A tyrosine sits amid the leucines and phenylalanines of a helical patch near the C-terminus of the target, a winged helix-turn-helix domain-containing protein from Xanthomonas. The structures and binding effects described here all came from computation rather than experiment.

Target: MKLSRQANLIVDHLYNNQHITSWQAEGVYRVRRLASRITELNRAGYDIRKERCEDATGQSYTRYSFTRAQKRRSTPVHPQTPEQPRFLLDRLIDLYRTYCAKELGLGGDDLDTETEDFRRFLQEAK

Starting minibinder: SNAEFERNRPKMLTFFRHIQTLASQVADPKFFKEIVHWLVVRHHKRIGLNRRLLLELLQRLKENLGFTDEDAQRIYDAVKAQ

Backbone model:
């Protein structure tokens, strides 16, 4: 059951994230044929759920995820992997706050202001 | 200046990598594009995105993250309106 390099990237993504879509696979990992990689993973025995979704304009797209049973079978390679927030917005806010603090050098009230402004934006745009 | 470009380009690249990290979290492409629009408009001055660096960032968004020419133009116009 040797996986391609691209299939391994998708496995790593699905253990650390809720879903993957074709645009994420292409834009993040340069994987242009996600459905083919999903077929490869299914043949290798991975338990992958497929879901049809709609974007904000009502156009449909497909997303793939590990089932809960599949996700529980993983053993972390790096047990220090940050705990994922239960809600998407909380995770996005945490990533943004970390970027602002570490890369933009923001702290104190400026960091709190940026964090809250992003939270409000996400709530409105969702 | 070339010195300013050399100083700021790494900051633009770090910002782009942050955007890619967000892309890995957001399954809805329309929602993701709105997040990127907000981020660029809010931080372009803090990052030091002059016209050259802004155009490079927008090209990377088009080449890597599914942005159309219209998506890129909307961001460019919003930054120039600042």
């Amino acid at each position: 059951m040797k996986l391609s390099r691209q299939a391994n990237l998708i496995v790593d993504h699905l253990y650390n994230n809720q879903h993957i879509t074709s645009w994420q696979a292409e834009g993040v990992y340069r994987v242009r044929r996600l459905a083919s990689r999903i077929t490869e993973l299914n043949r290798a025995g991975y338990d992958i759920r497929k879901e049809r979704c709609e974007d904000a304009t009502g156009q449909s797209y497909t997303r793939y995820s590990f089932t809960r049973a599949q996700k529980r079978r993983s053993t972390p390679v790096h047990p220090q992997t940050p705990e994922q927030p239960r809600f998407l917005l909380d995770r996005l806010i945490d990533l943004y706050r970390t970027y602002c603090a570490k890369e933009l050098g923001l702290g104190g009230d400026d960091l709190d202001t940026e964090t809250e402004d992003f939270r409000r934006f996400l709530q409105e745009a969702k | 200046s070339n010195a300013e470009f050399e100083r700021n380009r790494p900051k633009m690249l770090t910002f782009f990598r942050h955007i890619q990290t967000l892309a890995s979290q957001v399954a809805d492409p329309k929602f993701f594009k709105e997040i990127v629009h907000w981020l660029v408009v809010r931080h372009h001055k803090r990052i030091g995105l002059n016209r050259r660096l802004l155009l490079e960032l927008l090209q990377r968004l088009k080449e890597n993250l599914g942005f159309t020419d219209e998506d890129a133009q909307r961001i460019y116009d919003a930054v120039k309106a600042q």

That tyrosine, Tyr96, met Trp38, Leu39 and His43 of binder helix 2, while helix 1 lay against target Leu95 and Tyr99. The binder is 82 residues long, so all higher numbers belong to the target. Each step mutated the parent, the best binder so far.

The first step, Q25L/F31V/R46W, left predicted binding unchanged. Binder Leu25 kept the packing on Arg91 and Leu92 but lost glutamine's hydrogen bonds, and Val31 fell short of the target. Trp46 traded a salt bridge to Glu114 for broader packing. Gains and losses may have cancelled, and the parent stayed.

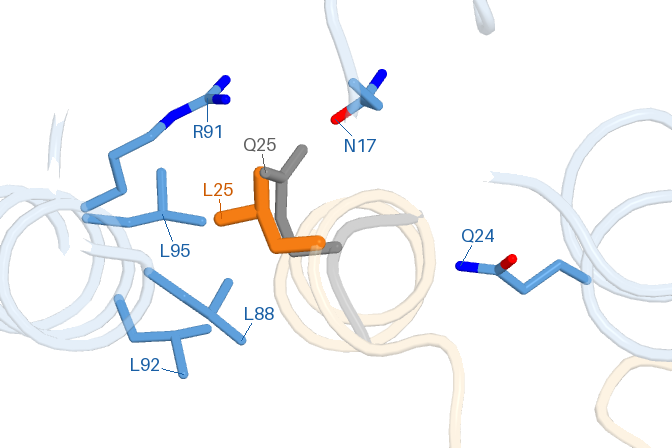
Q25L near target Asn17, Arg91, Leu92 and Leu95, with the old side chain gray, the new one orange and target residues blue. Throughout, dashed lines are the polar contacts of just the one model drawn; the text follows the consensus of the predictions, so the two can differ.

With F31G, the modelled interaction got stronger, and this became the parent. Binder Phe31 had rested on Leu122, Ala125 and Lys126, whereas glycine made no lasting contact, and binder Gln25 lost its hydrogen bond to Arg91. The contacts do not explain the gain.

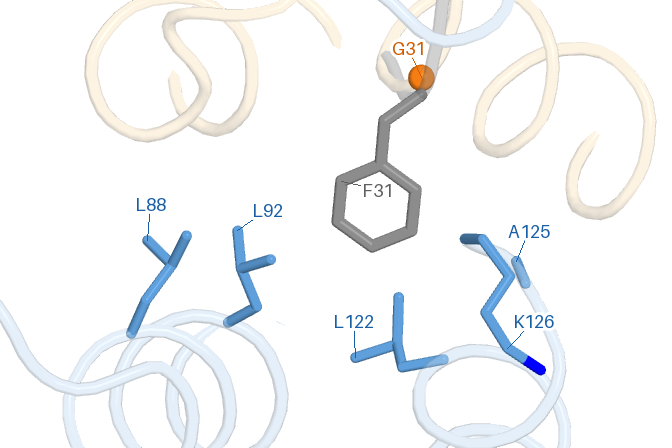
F31G beside target Leu122, Ala125 and Lys126.

Q25Y ranked level with the parent and was not kept. The binder shifted, and its new tyrosine added packing on target Trp23 and Leu88, plus a backbone hydrogen bond to the latter. The hydrogen bond to target Asn17 and other contacts with Trp23 disappeared, perhaps offsetting this.

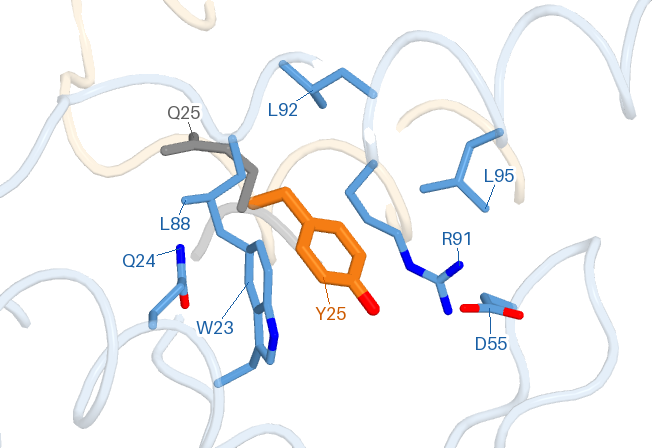
Q25Y among target Trp23, Leu88, Arg91, Leu92 and Leu95.

Predicted affinity decreased with V26A/A27L/F32Q, which was dropped. In a shifted pose, binder Leu27 reached the stretch from Pro85 to Phe87, but Ala26 gave up Leu92 and Gln32 gave up target Trp23. The new contacts apparently did not make up for the old hydrophobic packing.

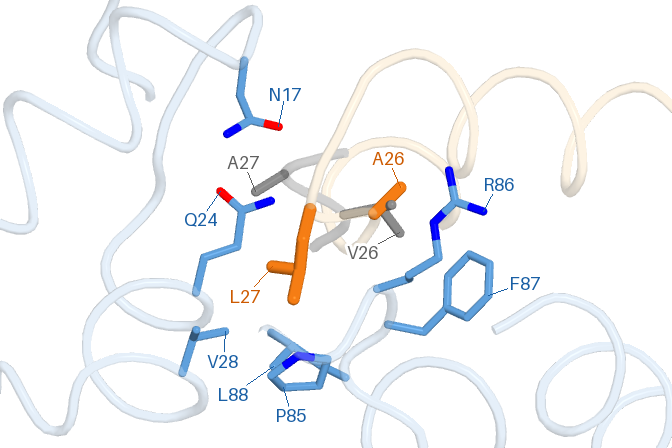
A27L and V26A near target Gln24, Pro85, Arg86 and Phe87.

H18F/A27F/R46P made no real difference to predicted binding and was set aside. The pose moved, binder Phe18 added Tyr96 to histidine's partners, and Phe27 settled on target Trp23. Pro46 lost the salt bridge to Glu114, suggesting that this ion pair was dispensable or compensated.

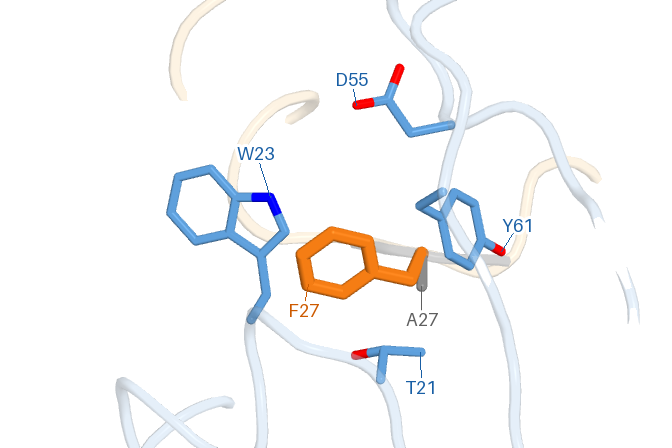
A27F near target Thr21, Trp23 and Tyr61.

H18F/W38L/I47M ranked far lower. Binder Trp38 had spanned Tyr96, Asp117, Phe118 and Phe121, but leucine reached only Phe121. Phe18 spread onto Leu92 and Phe118, while Met47 stayed marginal. Since H18F had just been tolerated in other company, loss of the broad indole was the likeliest cause, though it was not isolated.

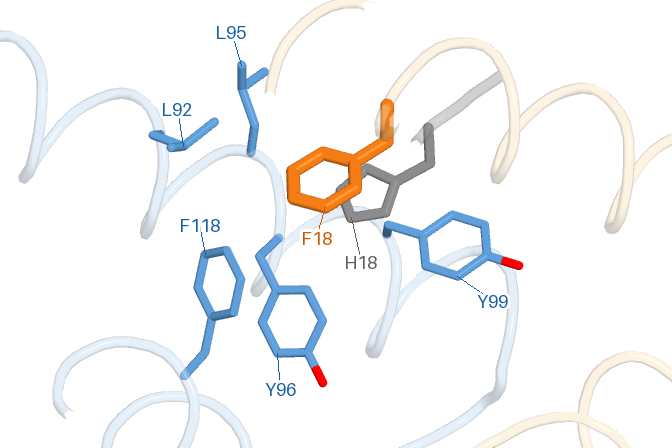
H18F among target Leu92, Leu95, Tyr96, Tyr99 and Phe118.

D28V/W38R/N64D was expected to reduce affinity sharply. Binder Val28 removed a like-charge encounter with target Asp55, and position 64 hardly met the target before or after. Arg38, in a shifted pose, kept only Phe121. A flexible, charged side chain was probably a poor substitute for tryptophan among aromatic rings.

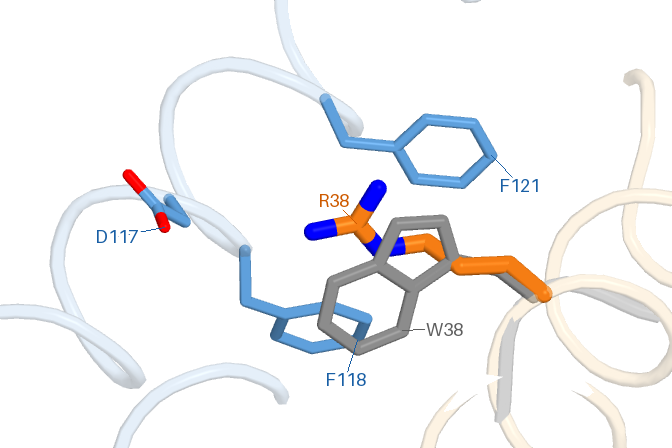
W38R facing target Asp117, Phe118 and Phe121.

The modelled interaction became much weaker with L22K alone. Binder Leu22 had lain on Leu95, but the pose changed and lysine ran alongside Leu92, Tyr96 and Phe118. Placing a charge in such nonpolar surroundings plausibly cost more than the packing returned.

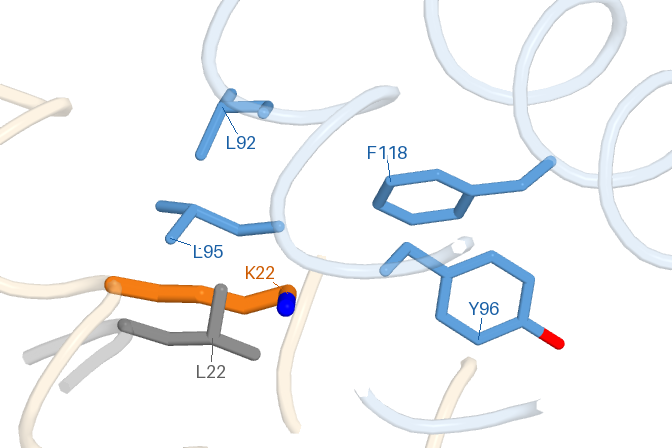
L22K near target Leu92, Leu95, Tyr96 and Phe118.

H18E/F32E/R42E also greatly reduced predicted binding. As the binder moved, its Glu18 lost Leu95 and Glu32 lost target Trp23. Binder Arg42 had formed salt bridges with Glu114 and Asp117, whereas glutamate held neither. Repulsion from this acidic pair was a reasonable suspect, but any of the mutations could have contributed.

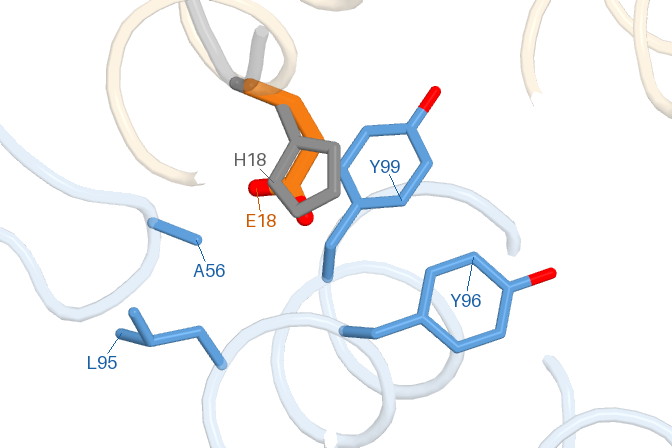
H18E near target Leu95, Tyr96 and Tyr99.

Predicted affinity increased with S24D/G31F/H43N, which replaced the parent. The restored binder Phe31 covered Leu89 as well as Leu122, Ala125 and Lys126. Asn43 kept histidine's hydrogen bond to Tyr96 with less packing, and Asp24 had no stable partner. The pose shifted, shedding backbone hydrogen bonds to target Gln24. No mutation could be credited individually, least of all Phe31, whose removal had helped earlier.

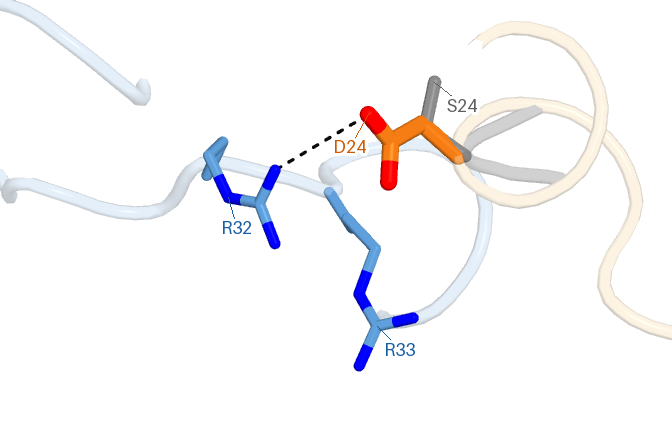
S24D with target Arg32 and Arg33.

D24F neither raised nor lowered the ranking, so aspartate stayed. The pose changed, but the new ring only grazed target Trp23 and Gln24, apparently finding little surface to bury.

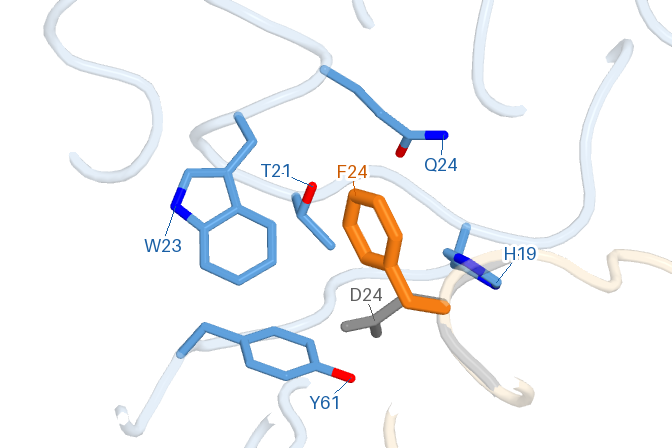
D24F near target His19, Trp23, Gln24 and Tyr61.

Predicted binding was also unchanged by L22A, which was not adopted. Binder Ala22 left Leu95 and merely brushed Leu92, while Gln25 picked up Leu95 and Asp24 hydrogen-bonded to target His19. Trimming this side chain seemed easier to accommodate than charging it.

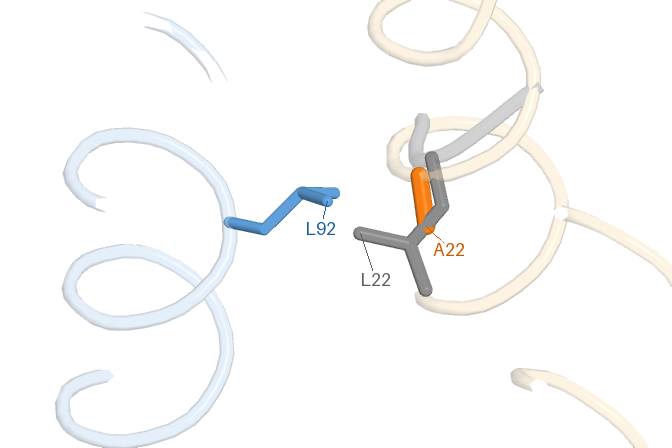
L22A beside target Leu92.

F15Y/H18I/W38M ranked far below the parent. No reliable binding pose emerged, so the new contacts were unknown. The replaced binder residues had covered Leu95, Tyr99 and the aromatic cluster around Phe118. The result matched the earlier losses of Trp38 without separating its effect from the others.

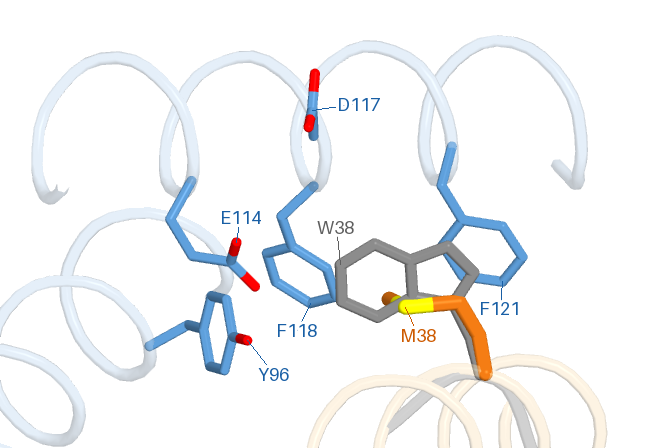
W38M overlaid on the parent's pose, near target Tyr96, Asp117, Phe118 and Phe121.

Predicted affinity fell steeply with L22D/D24L/L39N. In a rearranged complex, binder Leu24 found Leu88 and Leu92, but Asp22 abandoned Leu95 and Asn39 scarcely reached Tyr96. A charge at position 22 was again a plausible liability, although weaker packing at 39 may have added to it.

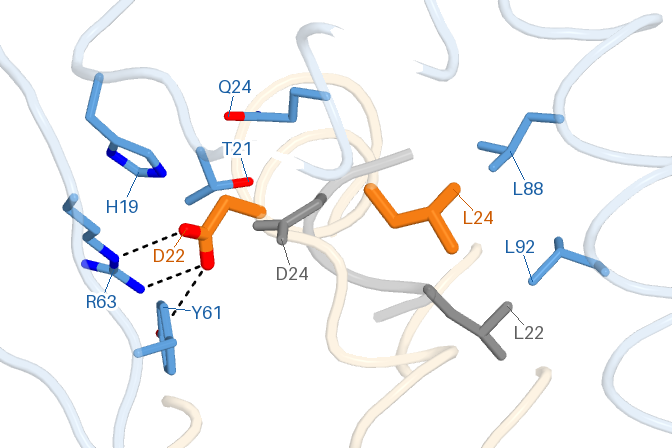
D24L and L22D near target Gln24, Leu88 and Leu92.

L39Q left the modelled interaction about as strong as before, and the parent stood. Despite a shift in pose, binder Gln39 kept leucine's contact with Tyr96 and added Phe118. Being longer than asparagine, it may have preserved the packing while carrying a polar tip.

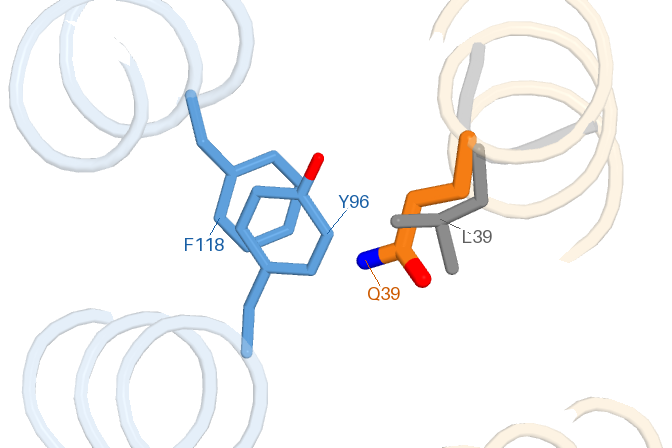
L39Q against target Tyr96 and Phe118.

D24N was not expected to alter affinity and was not carried forward. Where aspartate had lacked a partner, binder Asn24 hydrogen-bonded to target Thr21, Tyr61 and Arg63. Such bonds at the rim may simply have replaced bonds to water.

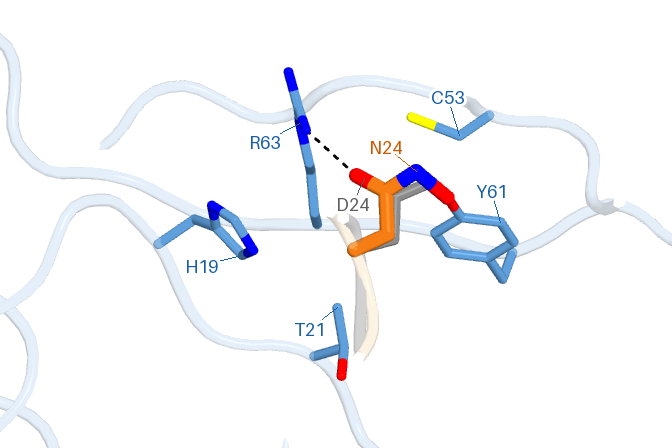
D24N near target Thr21, Tyr61 and Arg63.

H18F on its own ranked alongside the parent, which was retained. With some movement of the binder, phenylalanine kept Leu95 and Tyr99 and added Tyr96. Either ring appeared adequate, which further implicated the accompanying mutations in H18F/W38L/I47M.

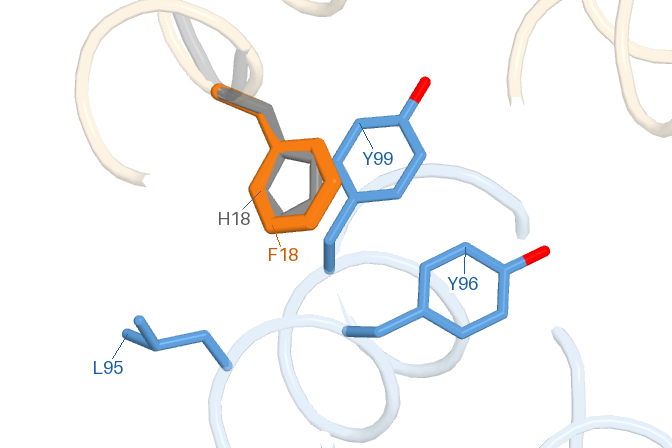
H18F against target Leu95, Tyr96 and Tyr99.

E34D/R42L/R46Y severely reduced predicted binding, and no trustworthy pose was obtained. Binder Glu34 had been peripheral, but the two arginines had supplied the salt bridges to Glu114 and Asp117. As other replacements of Arg46 had been tolerated, suspicion fell on Arg42, or on losing both together.

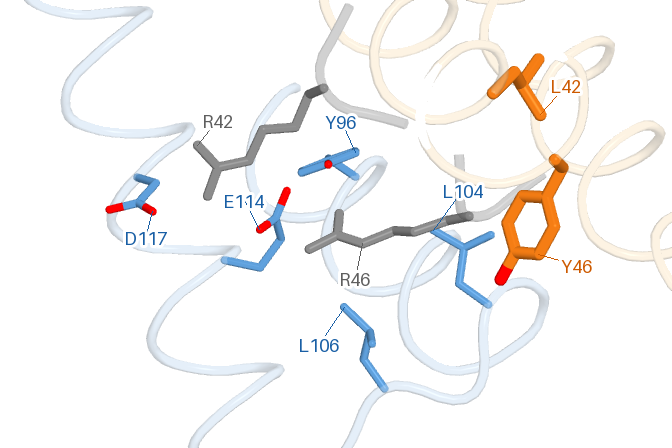
R42L and R46Y overlaid on the parent's pose, near target Leu104, Glu114 and Asp117.

The best design was therefore the one produced by S24D/G31F/H43N. With Phe31 restored, it differed from the start only by S24D/H43N, yet it ranked far higher and had a confidently predicted interface.

Final minibinder: SNAEFERNRPKMLTFFRHIQTLADQVADPKFFKEIVHWLVVRNHKRIGLNRRLLLELLQRLKENLGFTDEDAQRIYDAVKAQ

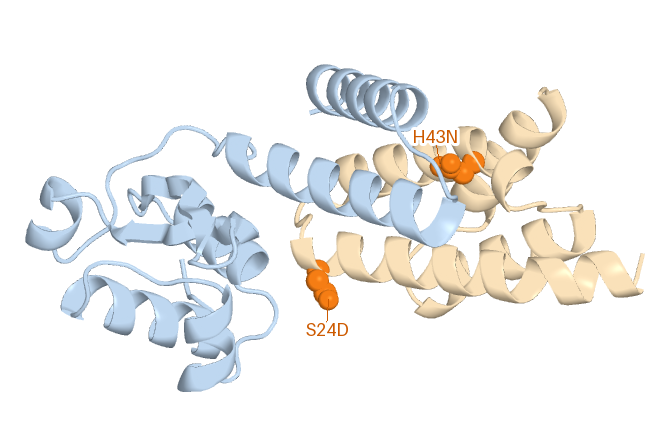
The final complex, with the target pale blue, the binder pale orange and the side chains at S24D and H43N as orange spheres.

For this target, the predictions favor a binder that covers the hydrophobic C-terminal helices and answers their acidic edge. They favor tryptophan at binder position 38, against Tyr96, Phe118 and Phe121, and arginine at 42, facing Glu114 and Asp117. Every variant replacing either ranked far lower, though always with other mutations present. Binder Phe15 and Ile35 added nonpolar packing, but neither was tested alone. Position 18 accepted histidine or phenylalanine over Leu95 and Tyr99, and 39 accepted leucine or glutamine against Tyr96. Position 43 hydrogen-bonded to that tyrosine as histidine or asparagine, while the value of a ring at 31 remained ambiguous.

The predictions argue against a charge at binder position 22, where leucine or alanine served, and against acid opposite the target's acidic pair. Positions 24, 25 and 46 were more permissive, and extra contacts there brought no predicted gain.